How does an antibody grip a surface where greasy side chains sit among charges and exposed loop backbone? This site on human lysosomal thioesterase PPT2 poses that problem: covering nonpolar surface generally pays, but polar groups taken out of water need new partners.

The target sequence is: SYKPVIVVHGLFDSSYSFRHLLEYINETHPGTVVTVLDLFDGRESLRPLWEQVQGFREAVVPIMAKAPQGVHLICYSQGGLVCRALLSVMDDHNVDSFISLSSPQMGQYGDTDYLKWLFPTSMRSNLYRICYSPWGQEFSICNYWHDPHHDDLYLNASSFLALINGERDHPNATVWRKNFLRVGHLVLIGGPDDGVITPWQSSFFGFYDANETVLEMEEQLVYLRDSFGLKTLLARGAIVRCPMAGISHTAWHSNRTLYETCIEPWLS

The starting antibody Fv is: VH: QVQLVQSGAEVKKPGSSVKVSCKASGGTFSNYAISWVRQAPGQGLEYLGYIIPIYGTANYNEKFKGRVTITADKSTSTAYMELSSLRSEDTAVYYCARGSKYYDWTPYYMDVWGQGTMVTVSS VL: DVVMTQSPLSLPVTLGQPASISCRSSQSLVHSDGNTYLYWFQQRPGQSPRRLIYKVSNRDSGVPDRFSGSGSGTDFTLKISRVEAEDVGVYYCMQGTYWPPTFGQGTKLEIK

A model of the two together, with the target as the first chain:
């Protein structure tokens, strides 16, 4: 029998978006119990990410309790950040595969239709003024906004991303690292045609330097310092990188080739 | 300087398959996207798909999904494109082309091209 | 798929005279990162394609400065300031902003 799968959705999203993914899992892993968490749907996905982490934590506890052999997480877009924080705060999680499906793991620095809809007069060059304020940090989008030209503001103001990355001191950082390292595999999925995640390499823990040149995971300070366990996971052979071109942001969970190549092998 | 050298011309019957090779020399191979493009006689260029050899990830133009398979062998620095259920319309020169490294792949499509492989499908 | 439309499809040019090739896309090629992934390729008779221009206006290494690219959004142009005999061939525009990459029909440049 297969381990249960828990699915966590992204910004302005709901459980319906995953109907094709559920179909693929049923075809290749019949009998697998799949739970798509129906929390913080639509506009509720704008709530602060720590609030979302708490709610999702409460939802996953009974699922994990019923599956002592372990579970898998498939976490899409913003949901991948929720899941990474979840793995850090839970000292008793039993996650084998954490599958991060085009998630802005090192942050977001891109003008998108979502941001234009929410902040219609702003551009990526000036969103730091909104996002790095106490008011801005009450929106999930700003919790992972990462302006490479205002790194000092990011480090001081980010209530979420800078903390879970270990970029700002936190009394629980050592415990969070220990908890995160209990994951069996970290599967990173994304690609250049995503169109929303900017840079798209954020899904692989890459990000811009001050000149907007993308530095890959192994060049990031958080990796080099092993702030939350990336270097340890890579050395252990636990990080799987699965880049795929030709997939737009809303299509990651409805592409059969992506599923077969990047997801299916990790759903033991 | 990297060079891409492809396998020789092939004549095939309808319904069969063909596998074209593309060997890289004089440079690195495994962490670059290798694209395949074809050109029917007297016609324009048509993109088939790509592979990133280090990760084995491939994707295909929807027009060819189910008939084309793109693979790679890192130990020999060789990419392969296999087209099945051949039709006369598949008669074309097939090119491989290398882009940028996988992590900056989009901005720099197909800067180095192979010499092309003529595939003729006739009964 | 994004449709790329070139004009003219046939371009006879006198040696030493300028040439201009137009390429139009069915939708804006501006990527979410602010770049425009529009490319120009040259295919001389009997040869493989060769990339000339990347990201609208950047010449590849070894491409003569008589070639220049321009444009924005949906409308792009390749110019040759003084056509030489070696410029004979077919020119293709290509977009890389949206999957799959798509090419224009080609413009055959001939010396007259």
């Amino acid at each position: 029998s297969y381990k249960p799968v828990i699915v966590v959705h992204g910004l302005f999203d709901s459980s319906y978006s995953f109907r094709h993914l559920l179909e693929y899992i049923n075809e290749t892993h019949p009998g697998t119990v799949v739970t798509v968490l129906d929390l913080f749907d639509g506009r509720e996905s704008l709530r602060p990410l720590w609030e979302q982490v708490q709610g999702f934590r409460e939802a996953v506890v009974p699922i994990m309790a019923k599956a002592p052999q372990g579970v898998h997480l498939i976490c899409y877009s913003q949901g991948g950040l929720v899941c990474r924080a979840l793995l850090s705060v839970m000292d008793d999680h039993n996650v084998d595969s954490f599958i991060s499906l085009s998630s802005p793991q090192m942050g977001q620095y891109g003008d998108t239709d979502y941001l234009k809809w929410l902040f219609p007069t702003s551009m990526r060059s000036n969103l730091y003024r909104i996002c790095y304020s106490p008011w801005g940090q009450e929106f999930s989008i700003c919790n992972y906004w990462h302006d490479p030209h205002h790194d000092d503001l990011y480090l001081n103001a980010s209530s979420f991303l800078a903390l879970i990355n270990g970029e700002r001191d936190h009394p629980n950082a050592t415990v969070w690292r220990k908890n995160f390292l209990r994951v069996g595999h970290l599967v990173l999925i994304g690609g250049p045609d995503d169109g929303v995640i900017t840079p798209w390499q954020s899904s692989f823990f890459g990000f811009y330097d001050a000149n907007e040149t993308v530095l890959e995971m192994e060049e990031q300070l958080v990796y080099l310092r092993d702030s939350f366990g990336l270097k340890t996971l890579l050395a252990r052979g636990a990080i799987v990188r699965c880049p795929m071109a030709g997939i737009s942001h809303t299509a990651w969970h409805s592409n059969r080739t992506l599923y077969e190549t990047c997801i299916e092998p990790w759903l033991s | 300087q990297v060079q891409l050298v492809q396998s020789g011309a092939e004549v095939k019957k309808p319904g069969s398959s063909v596998k074209v090779s593309c060997k890289a020399s004089g440079g690195t191979f495994s962490n670059y996207a290798i694209s395949w493009v074809r050109q029917a006689p007297g016609q324009g260029l048509e993109y088939l798909g790509y592979i990133i050899p280090i990760y084995g990830t491939a994707n295909y133009n929807e027009k060819f999904k189910g008939r084309v398979t793109i693979t790679a062998d890192k130990s020999t620095s060789t990419a392969y494109m296999e087209l099945s259920s051949l039709r006369s319309e598949d008669t074309a020169v097939y090119y491989c082309a290398r882009g940028s490294k996988y992590y900056d792949w989009t901005p720099y499509y197909m800067d180095v091209w192979g010499q092309g492989t003529m595939v003729t499908v006739s009964s | 798929d994004v449709v790329m439309t070139q004009s003219p499809l046939s371009l006879p040019v006198t040696l030493g005279q300028p040439a201009s090739i137009s390429c139009r896309s069915s939708q804006s090629l501006v990527h979410s990162d602010g770049n425009t992934y529009l490319y120009w390729f040259q295919q001389r008779p009997g040869q493989s394609p060769r990339r000339l221009i990347y990201k609208v206006s950047n010449r590849d290494s070894g491409v003569p400065d008589r070639f220049s690219g321009s444009g924005s959004g949906t409308d792009f142009t390749l110019k040759i300031s003084r056509v030489e005999a070696e410029d004979v061939g077919v020119y293709y525009c290509m977009q890389g902003t949206y999957w799959p990459p798509t090419f224009g029909q080609g413009t055959k440049l001939e010396i007259k």

All structures and binding effects here are computed estimates that would need experimental confirmation. Numbering runs sequentially along each chain. Antibody residues carry a VH or VL label, and unlabelled residues belong to PPT2. Each design modifies the baseline, meaning the best design so far.

## Design 1: CDR-H2 and CDR-H3

Is VH A58P with Y103F worth pursuing? Not for binding, which is predicted to stay equally poor. Proline stiffens CDR-H2 and phenylalanine drops a hydroxyl from CDR-H3, but neither this design nor the start docks convincingly.

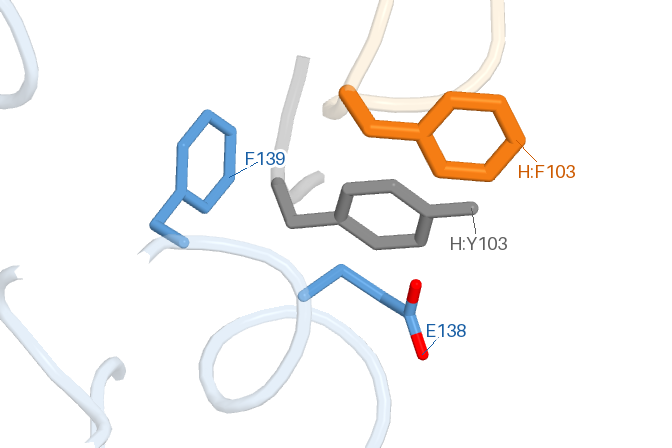
VH Y103F near Glu138 and Phe139, with the old binder overlaid on the new pose (old side chain gray, new orange, target blue). The close-ups each come from a single predicted structure, whose polar contacts are dashed; a bond that most other predictions lack is treated as absent in the text.

## Design 2: A charge in CDR-H1

Is VH N31R with Y103F worth synthesizing for tighter binding? Probably not, as the prediction is just as poor. Even with a long, positive side chain in CDR-H1, the antibody finds no reliable orientation.

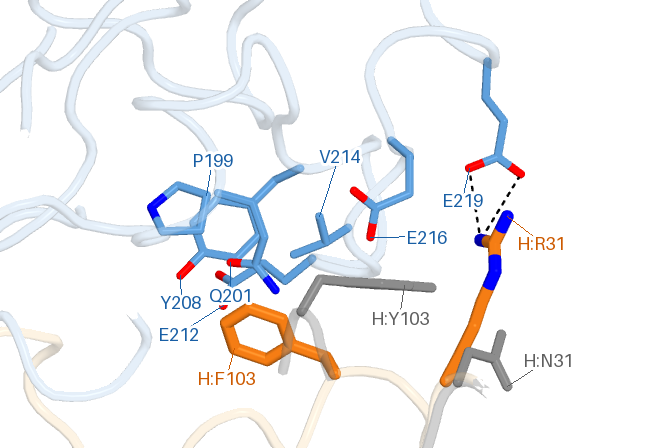
VH N31R and Y103F, overlaid on the new pose, with Gln201, Glu216 and Glu219.

## Design 3: Trimming CDR-H3

Would VH Y103F with W105S change binding? Essentially no, by prediction. Trading a bulky indole for a small hydroxyl leaves the placement uncertain, so the start remains the baseline.

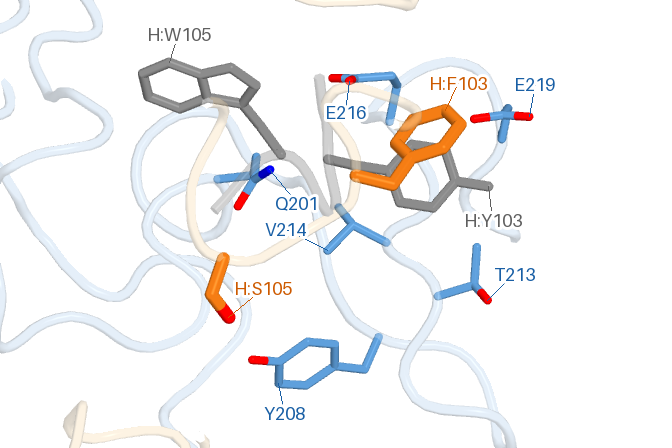
VH Y103F and W105S, overlaid on the new pose, with Gln201, Val214 and Glu216.

## Design 4: All three VH loops

Is VH A33Y, I54E and Y103F a combination worth pursuing? Yes, predicted binding is far better, and it becomes the baseline.

A defined pose emerges. VH Tyr33 rests against Ala245, while VH Phe103 lies against Gln201, Val214, Leu215 and Glu216, its backbone hydrogen bonding to Gln201. VH Glu54 has no lasting contact. Since VH Y103F rescues none of the earlier designs, the other substitutions probably contribute.

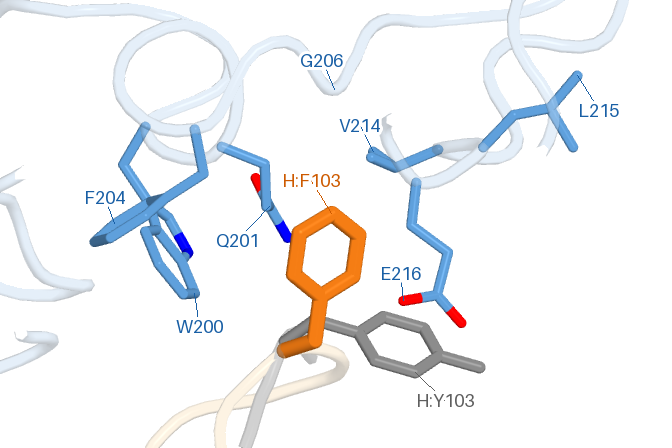
VH Y103F among Gln201, Val214, Leu215 and Glu216.

## Design 5: Shorter side chains

Is VH Y33A with E54D worth making? No, it is expected to bind far worse. The ring against Ala245 disappears, the CDR-H2 acid shortens, and the pose becomes uncertain again. Either substitution could share the blame.

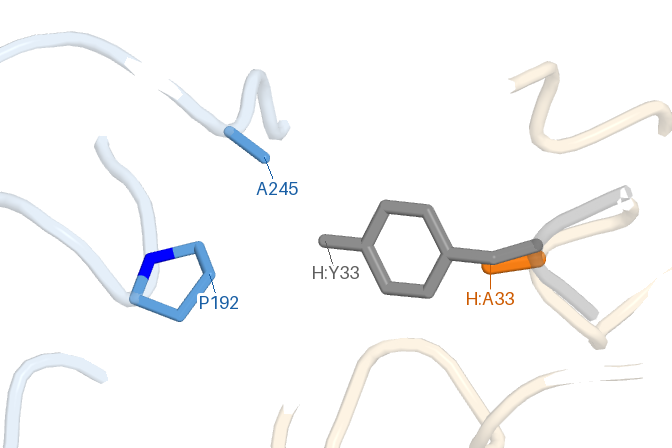
VH Y33A beside Pro192 and Ala245.

## Design 6: Moving aromatic bulk

Would VH Y33A, Y50W and E54I alter binding? Yes, the model has it far weaker.

The antibody shifts. VH Trp50 reaches Pro192, Pro243 and Ala245 but lacks the tyrosine's hydrogen bond to the Ala245 backbone. VH Ala33 makes no steady contact, and VH Thr57 loses its bond to the Pro243 backbone. New contacts, including VH Ile54 with Glu218 and Arg241, apparently fail to compensate.

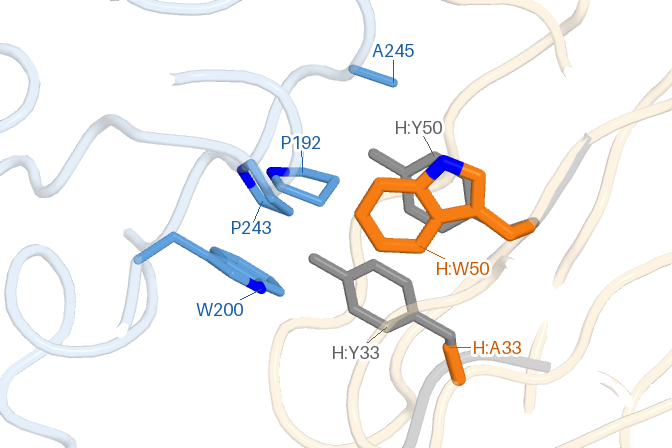
VH Y50W and Y33A, overlaid on the new pose, with Pro192, Pro243 and Ala245.

## Design 7: VH position 33 alone

Is VH Y33A by itself worth pursuing? No, predicted binding is worse. Alanine cannot reach Ala245, and VH Thr57 slips off Met244, although VL Trp99 now meets Ala245. This isolates the tyrosine's value, which probably lies in filling space beside the target loop.

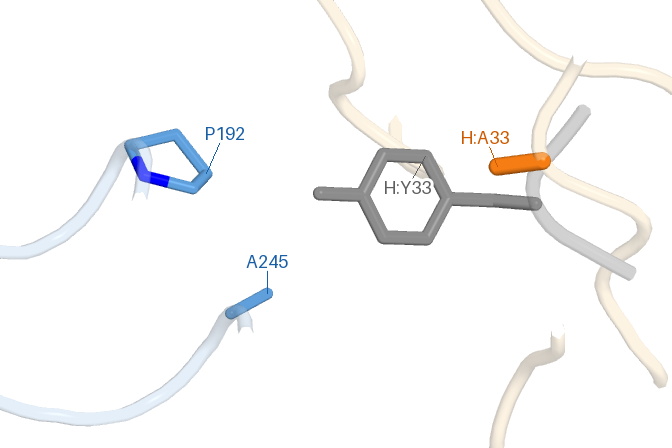
VH Y33A with Pro192 and Ala245.

## Design 8: CDR-H3 and CDR-L1

Are VH Y102W and W105H with VL H31R worth synthesizing? Very likely: computed binding is far better, making this the baseline.

Where VH Tyr102 touches only Pro243, tryptophan spans Trp200, Phe204, Arg241 and Pro243, a largely nonpolar patch suited to a broad ring. VL Arg31 keeps the histidine's hydrogen bond to the Pro192 backbone and adds a salt bridge to Asp193. VH His105 grazes Gln201, whereas the tryptophan has no steady partner. Nearby, VL Ser32 gains a backbone bond to Asp111. No single substitution can claim the gain.

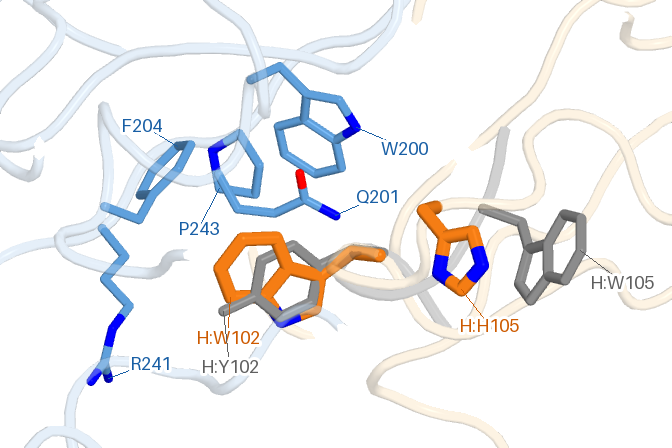
VH Y102W and W105H with Trp200, Gln201, Phe204, Arg241 and Pro243.

## Design 9: Small hydroxyls

Would VH H105S with VL D33T bind any differently? Not appreciably, in the model. VH Ser105 hydrogen bonds to Gln201, but VL Thr33 loses the aspartate's backbone bond to Arg124, and VL Ser32 releases Asp111. Gains and losses may cancel, and the baseline stands.

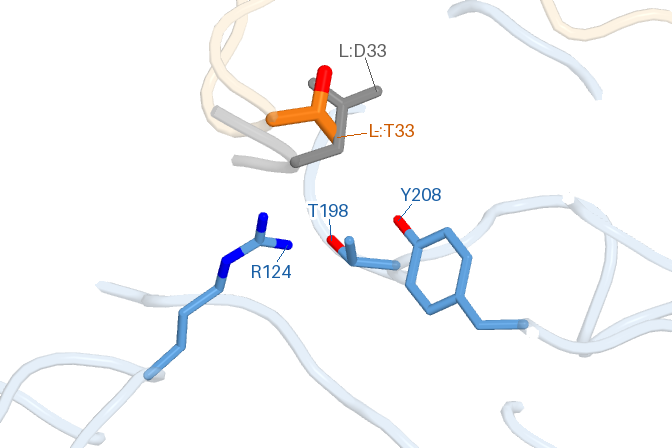
VL D33T near Arg124, Thr198 and Tyr208.

## Design 10: A charge in CDR-L3

Is VH H105S with VL P101R worth pursuing? Not for binding, which is predicted to hold level. Unlike the proline, VL Arg101 reaches Asp193, forming a salt bridge, but VH Tyr108 loses its hydrogen bond there. The acid seems merely to swap partners. VH Ser105 only brushes Gln201 and Val214.

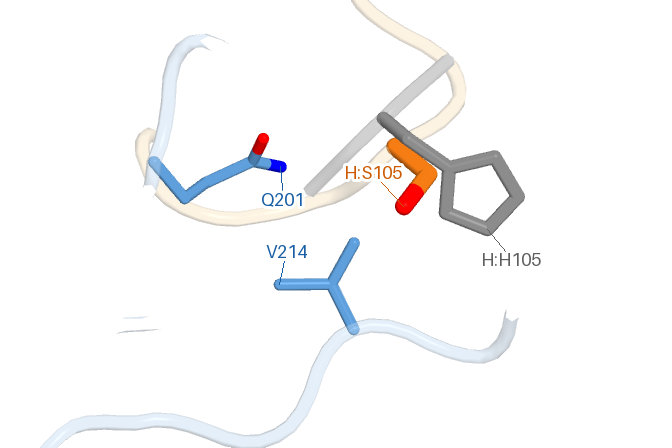
VH H105S beside Gln201 and Val214.

## Design 11: A ring in CDR-L1

Does VH H105S with VL S32F merit synthesis? Probably not, since computed binding looks unchanged. VL Phe32 leans on Gly195, giving up the serine's hydrogen bonds to Asp111 and Thr198, and VH Ser105 again makes only glancing contact. New packing by VH Thr57 against Cys242 and Thr261 may offset the loss.

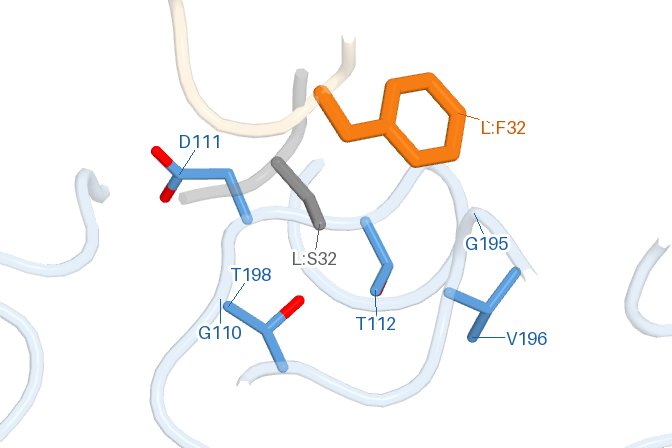
VL S32F with Asp111, Gly195 and Thr198.

## Design 12: VH position 105 alone

Would VH H105S alone make a difference? Yes, predicted binding is slightly stronger, and it joins the baseline. Serine turns histidine's faint touch on Gln201 into a hydrogen bond, with other contacts intact. Its small hydroxyl probably fits more easily beside the amide.

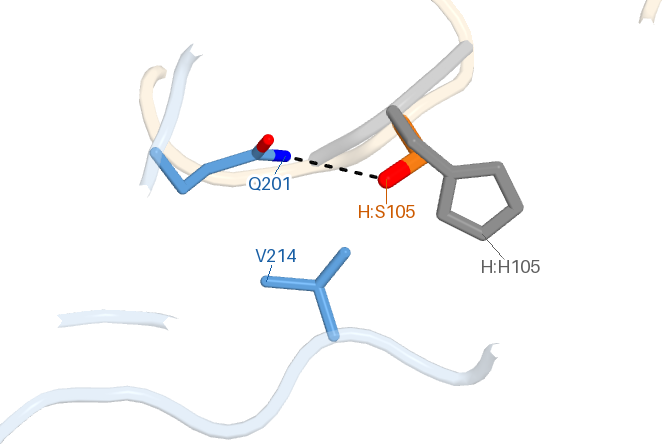
VH H105S with Gln201 and Val214.

## Design 13: CDR-H2 and CDR-L1

Is VH G56S with VL S32Y worth pursuing? Not for affinity, which is modelled as about the same. VL Tyr32 hydrogen bonds to the backbone of Gly195 and Ile197 in place of the serine's bonds to Asp111 and Thr198, apparently an even trade. VH Ser56 adds only a light touch on Thr261.

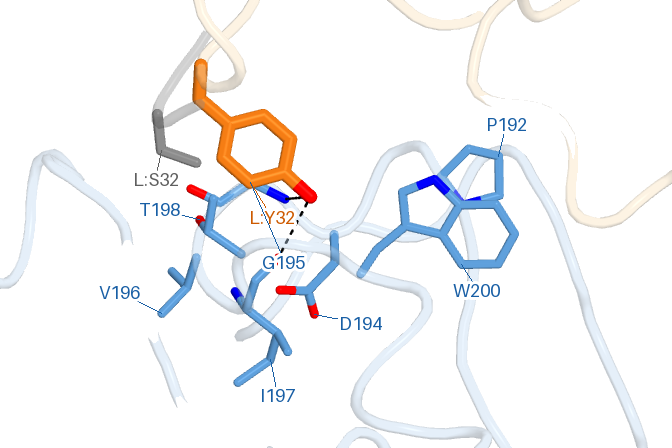
VL S32Y along Gly195, Val196, Ile197 and Thr198.

## Design 14: Neighbors in CDR-L1

Is VL S32N with D33R worth making? No, it is predicted to bind worse. VL Asn32 exchanges the serine's bonds for one to the Gly195 backbone. VL Arg33 bonds to Tyr208 but puts positive charge beside Arg124, the aspartate's former partner, so repulsion is a plausible cause.

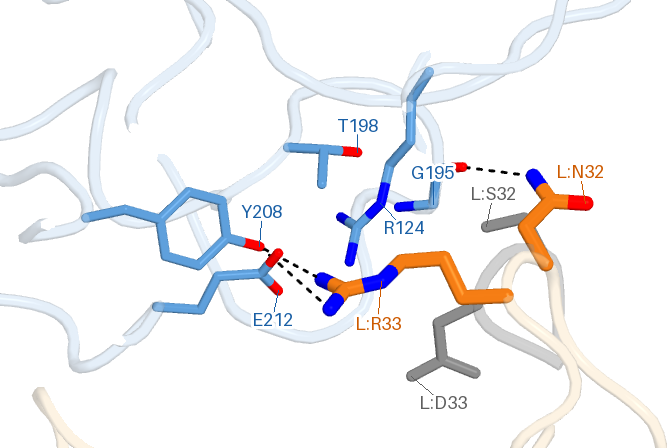
VL S32N and D33R, overlaid on the new pose, with Arg124, Gly195 and Tyr208.

## Design 15: Larger side chains

Would VH K101R with VL V30L and S32Y shift binding? The prediction barely moves. VH Arg101 forms a salt bridge to Glu216 that lysine lacks, while VL Leu30, like valine, stays clear of the target. VL Tyr32 again trades away the serine's bonds, reaching the Ile197 backbone, and VL Asp33 loses its bond to Arg124.

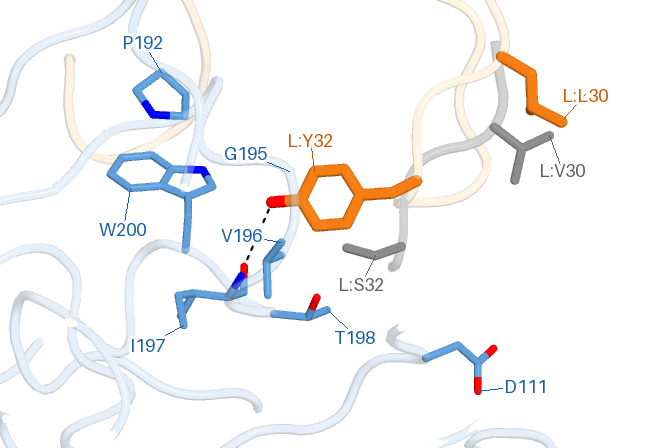
VL S32Y and V30L with Asp111, Gly195, Val196 and Ile197.

## Design 16: A polar ring

Is VH F103H worth pursuing? Not for binding, which is expected to stay similar. Histidine keeps the backbone bond to Gln201 and gains a hydrogen bond to Glu216, perhaps repaying the lost packing against Val214 and Leu215. The baseline keeps phenylalanine.

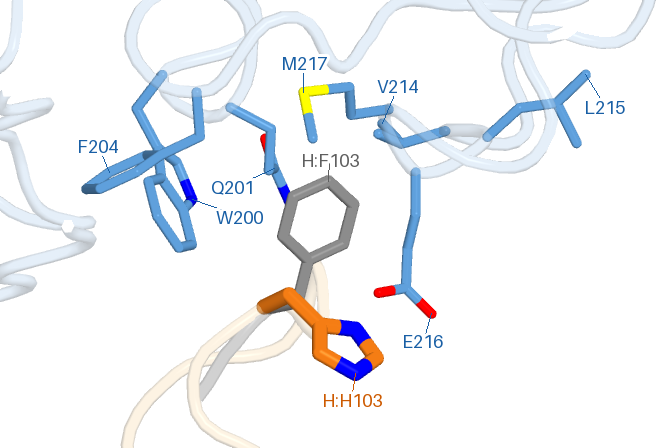
VH F103H among Gln201, Val214, Leu215 and Glu216.

## Design 17: CDR-H1, CDR-H2 and CDR-L3

Are VH N31T and Y50I with VL Y98K worth synthesizing? Likely so: predicted binding improves, and all three enter the baseline.

VH Ile50 still touches Ala245, without the tyrosine's hydrogen bond, and VH Tyr33 leaves that residue. VH Asn59 gains contact with Met244 and a bond to the Gly246 backbone, suggesting that CDR-H2 settles closer. VL Lys98 drops the tyrosine's faint contact with Asp193, and VH position 31 remains unengaged. The individual contributions are unresolved.

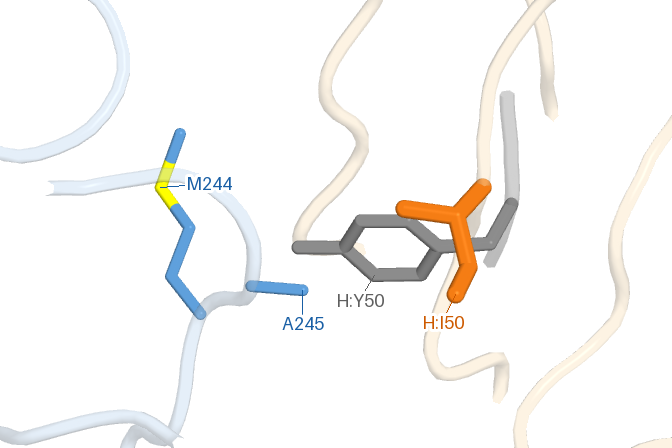
VH Y50I beside Met244 and Ala245.

## Design 18: The VL loops

Would VL S32Y, D33E and K98R change binding? Yes, it is predicted to weaken slightly. VL Tyr32 lies along Gly195 through Thr198 but gives up Asp111, and the longer VL Glu33 loses the backbone bond to Arg124. VL Arg98, like lysine, finds no steady partner. Lost packing by VH Ile50 and VH Pro107 may also matter.

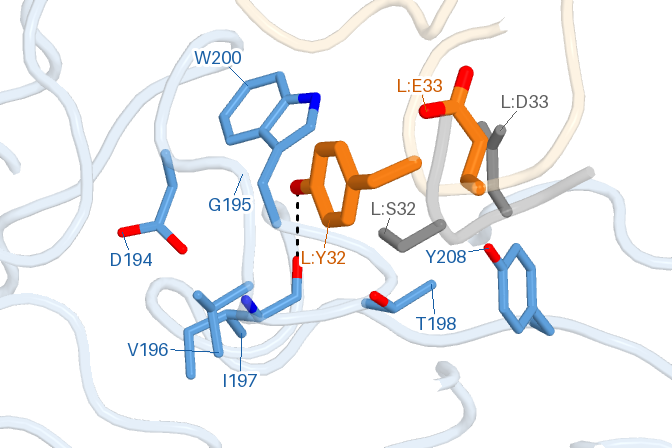
VL S32Y and D33E with Gly195, Ile197, Thr198 and Tyr208.

## Design 19: Nonpolar swaps in CDR-H3

Is VH W102F with P107M worth pursuing? No, modelled binding is worse. VH Phe102 keeps Trp200 and Pro243 but falls short of Phe204 and Arg241. VH Met107 touches Pro192 just as proline does. Either the smaller ring or a floppier loop could explain the decline.

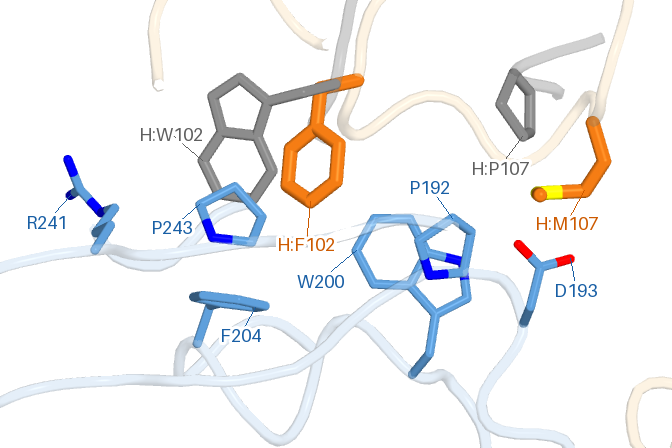
VH W102F and P107M with Pro192, Trp200, Phe204, Arg241 and Pro243.

## What PPT2 wants from a binder

Design 17 is the best overall, with a confidently modelled interface and far better predicted binding than the start. It carries VH N31T, A33Y, Y50I, I54E, Y102W, Y103F and W105S, plus VL H31R and Y98K.

Its sequence is: VH: QVQLVQSGAEVKKPGSSVKVSCKASGGTFSTYYISWVRQAPGQGLEYLGIIIPEYGTANYNEKFKGRVTITADKSTSTAYMELSSLRSEDTAVYYCARGSKWFDSTPYYMDVWGQGTMVTVSS VL: DVVMTQSPLSLPVTLGQPASISCRSSQSLVRSDGNTYLYWFQQRPGQSPRRLIYKVSNRDSGVPDRFSGSGSGTDFTLKISRVEAEDVGVYYCMQGTKWPPTFGQGTKLEIK

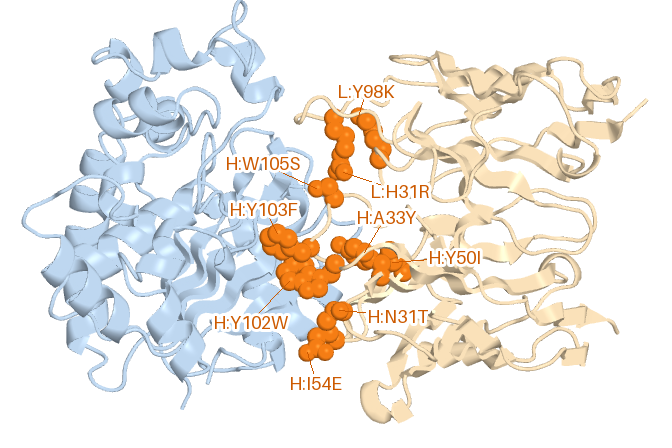
The final complex, with PPT2 pale blue, the antibody pale orange and side chains that differ from the start as orange spheres.

The predictions favor an aromatic core. That means tryptophan at VH 102 across the Trp200, Phe204 and Pro243 patch, tyrosine at VH 33 near Pro192, and a ring at VH 103, where phenylalanine and histidine fare alike. In CDR-H2, isoleucine suits VH 50, while VH Thr57 and VH Asn59 hydrogen bond to the backbone from Pro243 to Gly246.

Around that core, they favor well-placed polar groups: serine at VH 105 for Gln201, VH Tyr108 for Asp193, and VL Arg31 for the Pro192 backbone. VL Ser32 and VL Asp33 hold Asp111, Thr198 and Arg124, although some combinations tolerate a ring at VL 32.

The predictions argue against alanine at VH 33 and, less certainly because these come with other substitutions, against a smaller ring at VH 102 or positive charge facing Arg124. Extra salt bridges deserve caution too, since designs that gain one while losing existing hydrogen bonds show no computed benefit.